Engineer: The target, a UrcA family protein from Lysobacter, has this sequence: MLIGVSAAGSAVAQEPTDLNTITVLAPRITYQTTRDRESAIPKKLEIAQKSAMVDYGDLDLTRTADLYTLKGRVEAAATRICGELTELFPDGTPSTTVCTRRATDDAMAQVERTARNASR

The starting design, a 65-residue minibinder, is: PSPEERERAERARAFLRALERKLGIEIVVIGDRLPFADRSAEELERMLDSVNSPEALERIIFRFQ

Predicted starting complex, target first:
């Protein structure tokens, strides 16, 4: 499954050509200050962003059990990419717990929209 | 990459350089995604105008992915 073109409108966080996927996205940042006698002010900001596509092509989202399965996949993906970001920036922000919660919440909005569309 | 994807990436990079100048910091992007590449030029202008501190920058990083 390949990432495709961005979806029309603001209702979809994934591209319309990304068949049966939910995109989970998370950022992490770190500041670097210099121990030089000149400054304690941050001089450098490093930003990392990771994403994962969660496939649901094998699921029937009108079924409650399949919806829960998809939610579990989203949570696992968020946990994974936030762990990878933490390994990349051990001293960065936000915490792994906050990272995972934010990424999961954003992706759950996609899941809810997708499930509503499947009921139509 | 398509011409549209390249143009969006160029706008996002220009936005990050403008933030570097405005805040007096170096911004380095690491990883597989360029932040803000999915934002319109109007959104980027509004965001640039609104960011006057590192705290404001953090808010837009964590709210607009």
């Amino acid at each position: 499954m390949l990432i495709g073109v961005s979806a029309a409108g603001s209702a979809v966080a994934q591209e319309p050509t990304d068949l049966n996927t939910i995109t989970v996205l998370a950022p992490r940042i770190t500041y670097q200050t210099t121990r030089d006698r000149e400054s304690a002010i941050p001089k450098k900001l490093e930003i990392a962003q990771k994403s994962a596509m969660v496939d649901y092509g094998d699921l029937d989202l009108t079924r409650t059990a399949d919806l829960y399965t998809l939610k579990g996949r989203v949570e696992a993906a968020a946990t994974r990419i936030c762990g990878e970001l933490t390994e990349l920036f051990p001293d960065g922000t936000p915490s792994t717990t906050v990272c995972t919660r934010r990424a999961t919440d954003d992706a759950m909005a996609q899941v809810e929209r997708t499930a509503r569309n499947a009921s139509r | 990459p398509s011409p549209e994807e390249r143009e969006r990436a160029e706008r996002a990079r220009a936005f990050l350089r403008a933030l570097e100048r405005k805040l007096g910091i170096e911004i380095v992007v690491i990883g597989d995604r360029l932040p803000f590449a999915d934002r319109s030029a109007e959104e980027l202008e509004r965001m640039l105008d609104s960011v006057n501190s590192p705290e404001a920058l953090e808010r837009i990083i964590f709210r607009f992915q």

Where do they meet?

Analyst: All structures and outcomes here are predictions, not measurements. The binder's strand pairs with the target's backbone from Lys43 to Ile47, and its third helix rests against target Pro27, Ile29, Leu45, Ile47, Thr93 and Pro94.

Engineer: The first trial mutates the binder with Val29Ala, Pro35Tyr and Leu57Phe. Stronger, weaker or unchanged?

Analyst: Predicted far weaker, with no reliable binding pose, so the start remains the best design so far. Val29 and Pro35 graze target Ile47, while helical Leu57 sits against target Leu45. Any of these size changes could spoil the fit.

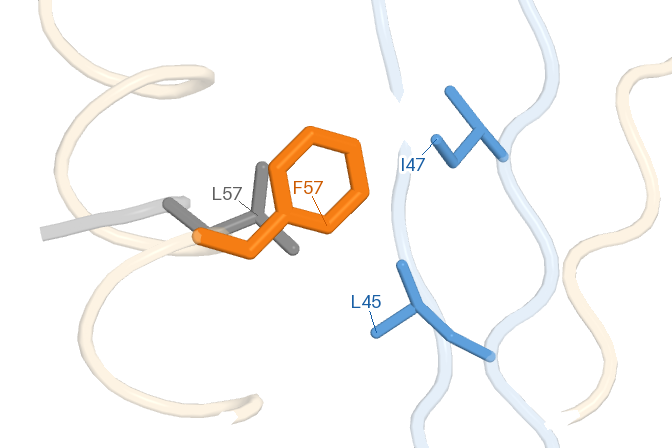
Leu57Phe near target Leu45 and Ile47, with the old side chain gray, the new orange and target residues blue. Dashes in these pictures mark polar contacts in a single prediction; the description keeps to bonds found in a majority of the models.

Engineer: Do Val28Trp and Phe62Leu keep, gain or lose binding?

Analyst: They are expected to gain, and both carry forward. On the strand, Trp28 retains valine's backbone hydrogen bonds and reaches beyond target Lys44 to Glu46. Leu62 touches the same target residues as phenylalanine, including Thr93 and Pro94. Either mutation could be responsible.

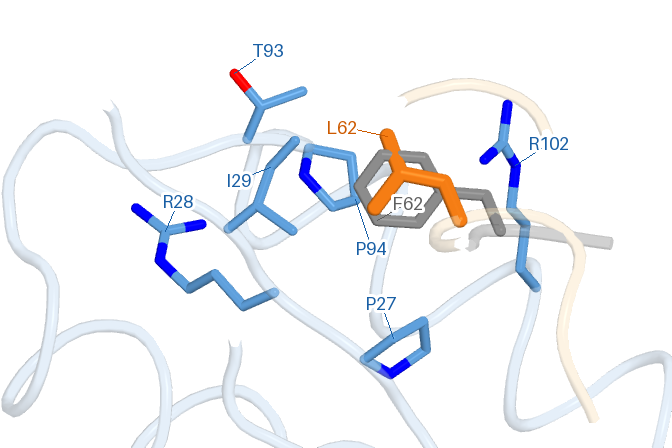
Phe62Leu near target Pro27, Ile29, Thr93 and Pro94.

Engineer: Is Ile25Asp with Gln65Tyr stronger or weaker than the best design so far?

Analyst: Much weaker in the prediction, with no dependable pose, so both are dropped. Loop residue Ile25 lies against target Leu45, where a charge plausibly fits poorly. Terminal Gln65 has no steady contact, but its mutation may contribute.

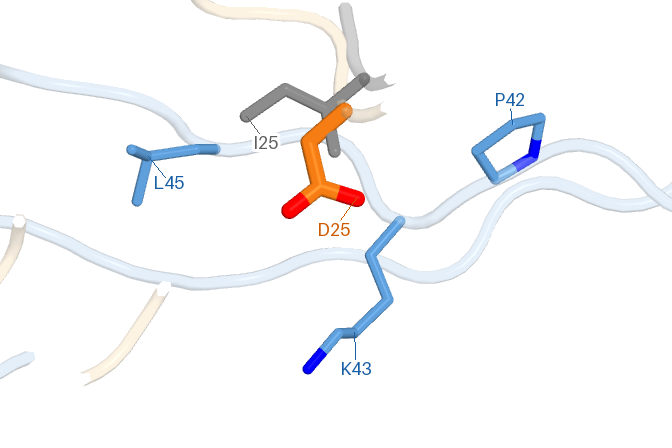
Ile25Asp near target Lys43 and Leu45.

Engineer: Where would you place Ile61Arg with Phe64Ala?

Analyst: Among the far weaker predicted binders, lacking a credible pose; neither stays. Helical Ile61 meets target Ile29 and Ile47, a greasy patch probably unsuited to arginine. Phe64 makes no lasting target contact, though it could support the fold.

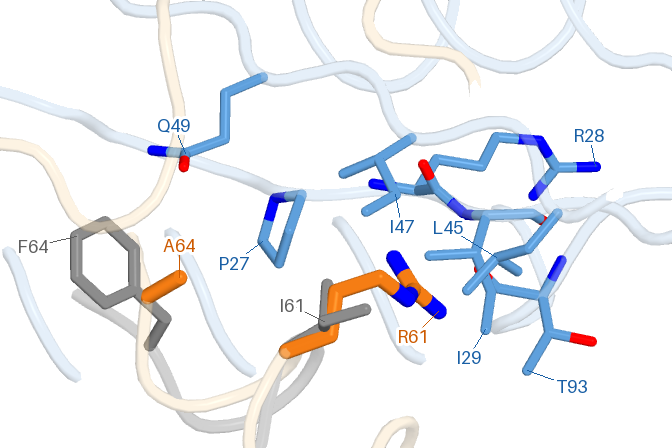
Ile61Arg and Phe64Ala, overlaid on the earlier pose, near target Ile29 and Ile47.

Engineer: What is expected of Ile30Arg?

Analyst: A gain in predicted binding, making it the best design so far. Arginine preserves this strand position's backbone bond to target Ile47 and packing against Leu88 and Phe89, and adds a salt bridge to Glu46. Its long stem apparently substitutes for isoleucine while its tip pairs with the acid. Binder Asp32 also engages target Gln49, Lys50 and Ser51.

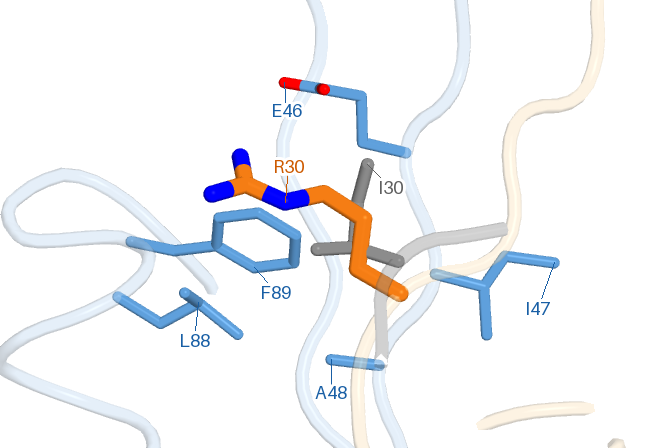
Ile30Arg near target Glu46, Leu88 and Phe89.

Engineer: Which describes Arg39Glu, Pro54Val and Phe64Asn together, stronger or weaker?

Analyst: Stronger, as modelled, and all are retained. Loop position 39, previously disengaged, forms a salt bridge with target Arg28, which arginine would repel. Helical position 54 trades a glancing contact with target Tyr31 for packing against Lys43. Asn64 stays unengaged. The pose also shifts, so the credit cannot be divided.

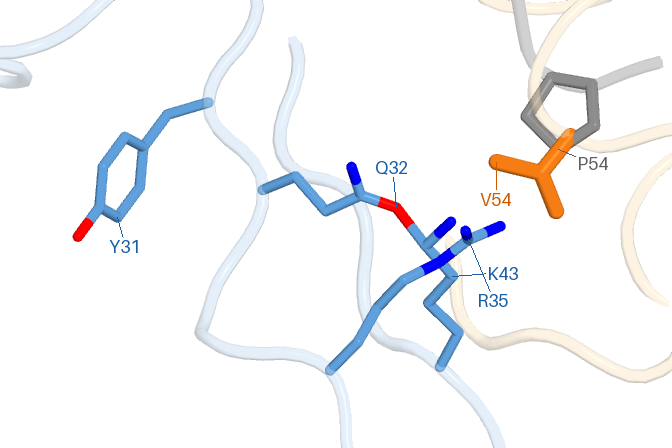
Pro54Val near target Tyr31 and Lys43.

Engineer: How would you class Ile27Tyr, Pro35Gln and Gln65Asp?

Analyst: Far weaker by prediction, with no trustworthy pose; all are discarded. Strand residue Ile27 contacts target Ile47, Pro35 contacts Ile47 and Arg28, and Gln65 now hydrogen-bonds to Arg28's backbone. More polar replacements may disturb that packing, but no single cause is evident.

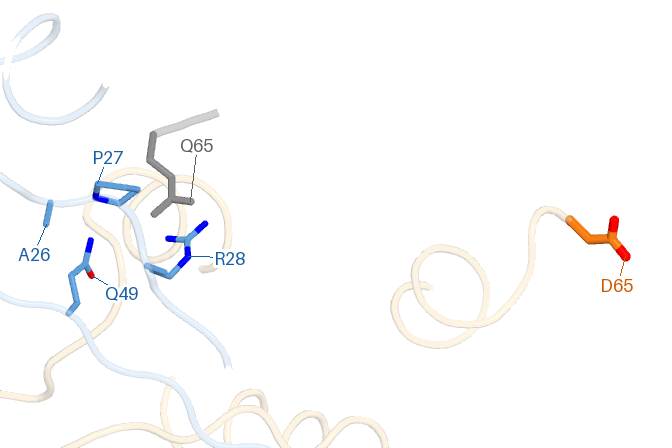
Gln65Asp, overlaid on the earlier pose, near target Pro27 and Arg28.

Engineer: Does binding hold, rise or fall with Gly31Thr and Asp32Phe?

Analyst: It is predicted to fall sharply, so neither stays. In the loop after the strand, Thr31 packs more closely than glycine against target Ile47 through Gln49. However, Phe32 gives up aspartate's salt bridge to target Lys50 and hydrogen bonds to Gln49 and Ser51, and the pose moves. Those losses probably outweigh the added packing.

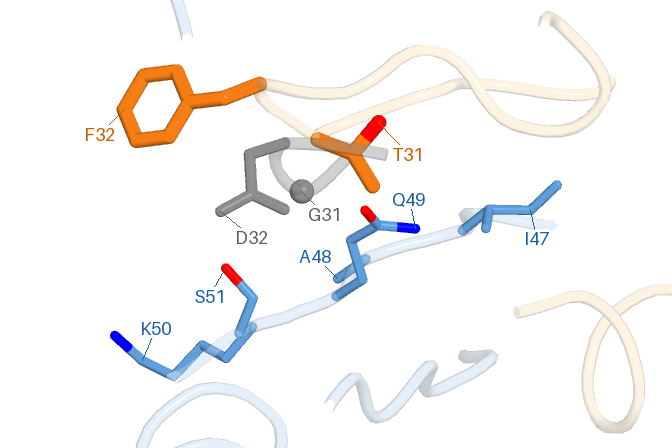
Gly31Thr and Asp32Phe near target Gln49, Lys50 and Ser51.

Engineer: Would Ile25Glu, Pro35Trp and Phe36Lys beat the best design so far?

Analyst: They are computed to bind far more weakly, with no convincing pose, and are left behind. Ile25 rests on target Lys43, and Pro35 and Phe36 on target Arg28. Lysine could repel that arginine and tryptophan could crowd the loop, though neither is tested alone.

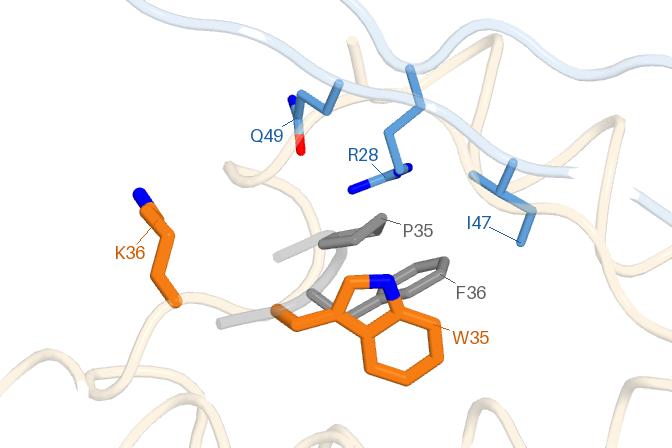
Pro35Trp and Phe36Lys, overlaid on the earlier pose, near target Arg28 and Ile47.

Engineer: Leu16Trp, Gly31Pro and Leu62Pro: stronger, weaker or the same?

Analyst: Predicted much weaker, with the pose unresolved; none is kept. Leu16, in the first helix, skims target Ile47, and Leu62 now meets target Thr30 and Thr93. Proline could break the helix at 62 or restrict the flexible loop at 31.

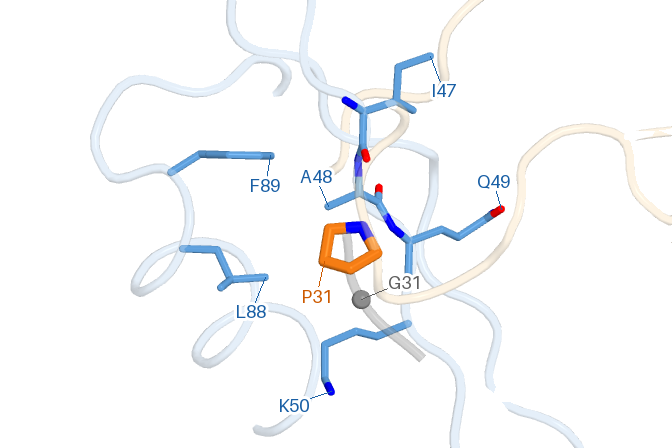
Gly31Pro, overlaid on the earlier pose, near target Ala48, Gln49 and Lys50.

Engineer: Do Arg21Glu, Trp28Val and Arg30Lys keep, gain or lose binding?

Analyst: They likely gain, by prediction, giving a new best design so far. Lys30 preserves the salt bridge to target Glu46. Val28 keeps the backbone bonds and packing on target Lys44, so tryptophan's bulk appears unnecessary. Position 21, in the first helix, has no steady contact either way. These contacts leave the gain unexplained.

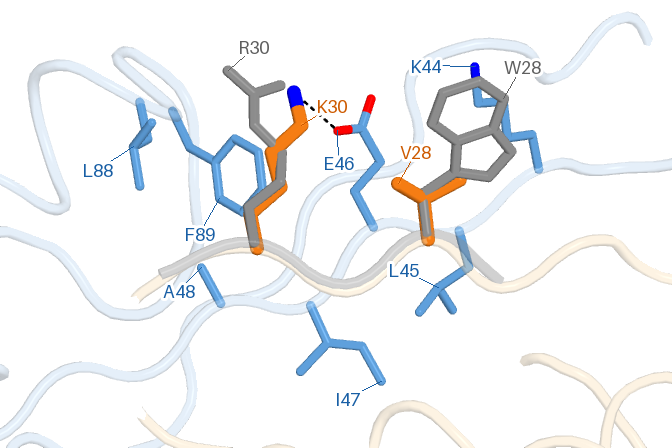
Arg30Lys and Trp28Val near target Lys44, Glu46 and Phe89.

Engineer: Is Gly31Tyr stronger or weaker?

Analyst: Weaker in the model, so glycine stays. Glycine lightly touches target Ala48, Gln49, Lys50 and Leu88; tyrosine only brushes Gln49, and binder Asp32 loses its salt bridge to Lys50. This loop seems to need glycine's smallness or flexibility, consistent with the threonine and proline variants.

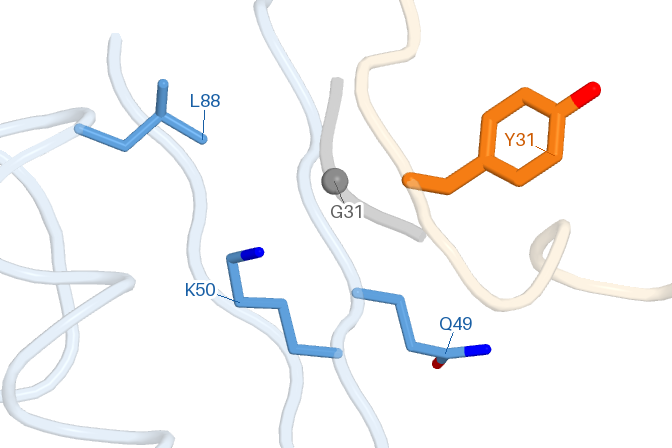
Gly31Tyr near target Gln49, Lys50 and Leu88.

Engineer: Where do Leu16Ile, Glu26Thr and Pro35Met belong?

Analyst: With the much weaker predicted binders; all are set aside. Position 16 still grazes target Ile47. Thr26 keeps the strand's backbone bonds but loses glutamate's packing on target Lys44. Met35 leaves target Arg28 and Ile47, while binder Phe36 and Asp32 also lose contacts, suggesting that proline organizes this loop.

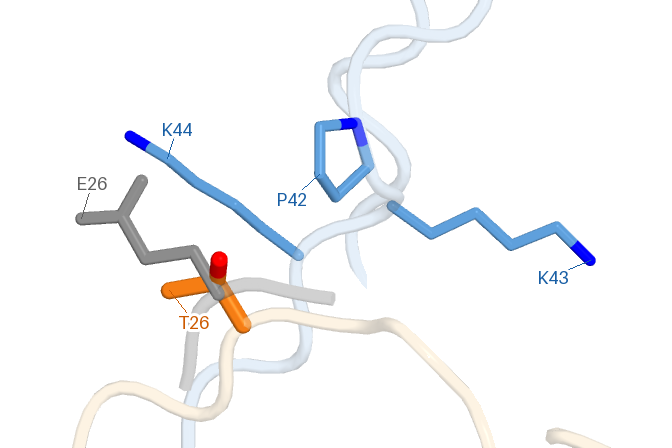
Glu26Thr near target Lys43 and Lys44.

Engineer: What happens to binding with Val28Leu, Val29Met and Asp32His?

Analyst: A large loss is expected, so none carries forward. Leu28 adds contact with target Glu46, and Met29 sits more firmly on target Ile47. But His32 merely brushes target Gln49, without aspartate's salt bridge or hydrogen bonds. Again, extra packing seems unable to compensate.

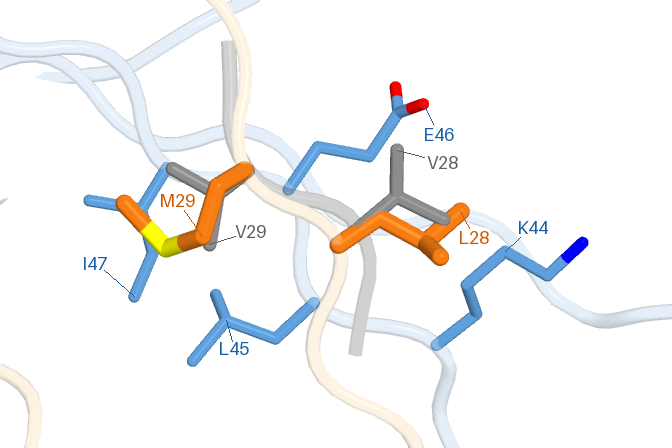
Val28Leu and Val29Met near target Glu46 and Ile47.

Engineer: Are Ile27Ser, Val29Lys and Lys30Asn stronger or weaker together?

Analyst: Far weaker as computed, with no reliable pose, and they are dropped. The first two replace hydrophobic strand residues beside target Ile47 with polar ones, and uncharged asparagine cannot form Lys30's salt bridge to target Glu46. Each could contribute.

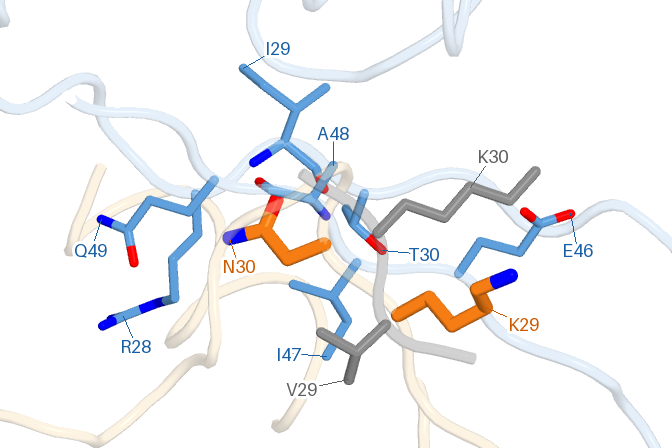
Lys30Asn and Val29Lys, overlaid on the earlier pose, near target Glu46 and Ile47.

Engineer: How do you class Lys30Val, Asp32Gln and Glu58Tyr?

Analyst: Predicted far weaker; the best design so far stands. Val30 packs against target Leu88 and Phe89, but the salt bridge to Glu46 disappears, as does Asp32's to target Lys50. Helical position 58 exchanges a hydrogen bond to target Gln32 for one to Thr93. The lost charge pairs are the likeliest explanation.

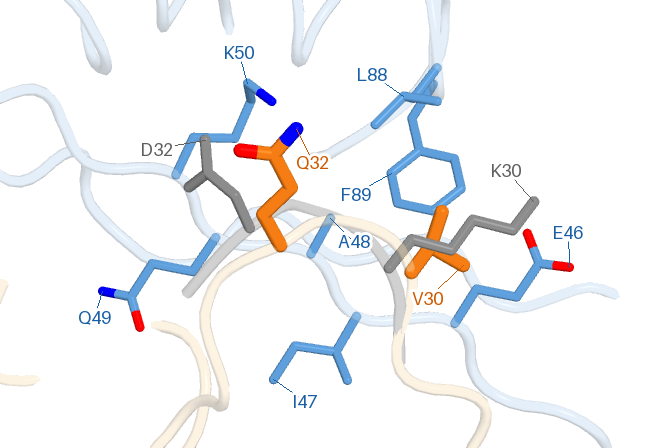
Lys30Val and Asp32Gln near target Glu46 and Lys50.

Engineer: Does Phe36Val keep, gain or lose binding?

Analyst: It is expected to lose binding, so phenylalanine stays. The ring lies against target Arg28, whereas valine makes no steady contact, and binder Ile60 loses its backbone bond to that arginine. A broad aromatic face probably helps hold Arg28 in place.

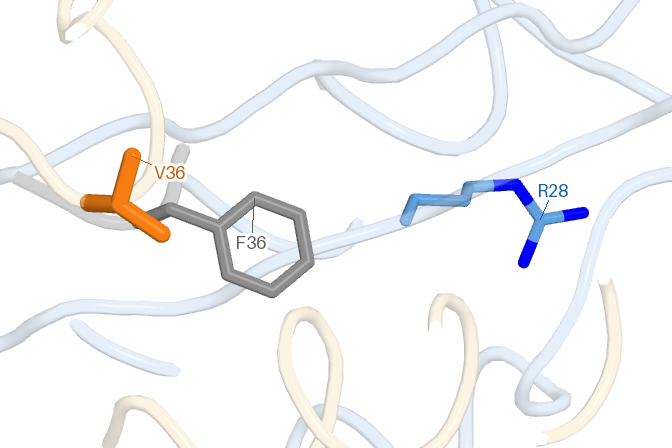
Phe36Val near target Arg28.

Engineer: Which design is best overall?

Analyst: The one carrying Arg21Glu, Ile30Lys, Arg39Glu, Pro54Val, Phe62Leu and Phe64Asn, predicted to bind far better than the start, with a confidently modelled interface: PSPEERERAERARAFLRALEEKLGIEIVVKGDRLPFADESAEELERMLDSVNSVEALERIILRNQ

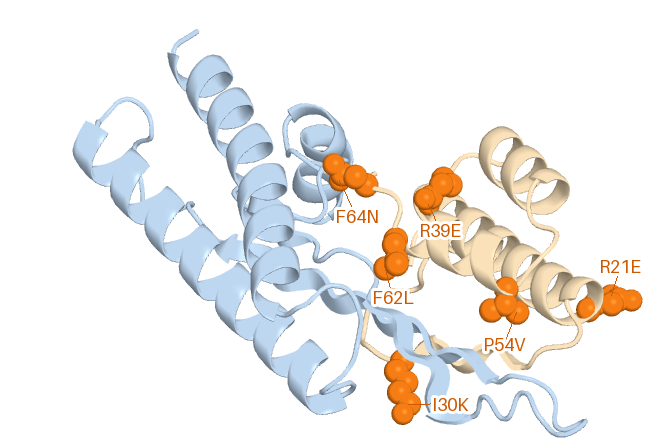
The final complex, target pale blue and binder pale orange, with side chains differing from the start as orange spheres.

Engineer: What does this target want from a binder?

Analyst: The predictions favor a strand, binder positions 26 to 30, paired with the target's backbone, with a long positive side chain at 30 for target Glu46. Next come glycine at 31 and aspartate at 32, facing target Lys50. Binder Pro35, Phe36 and Glu39 surround target Arg28, while hydrophobic Ile27 and Ile61 cover target Ile47 and Leu62 meets target Thr93.

The evidence is clearest at 30, 31 and 36, each mutated alone. The predictions argue against bulk at 31 and shrinking the ring at 36. Less directly, they discourage replacing Asp32 or Pro35, putting polar side chains against target Ile47, and trading salt bridges for extra packing.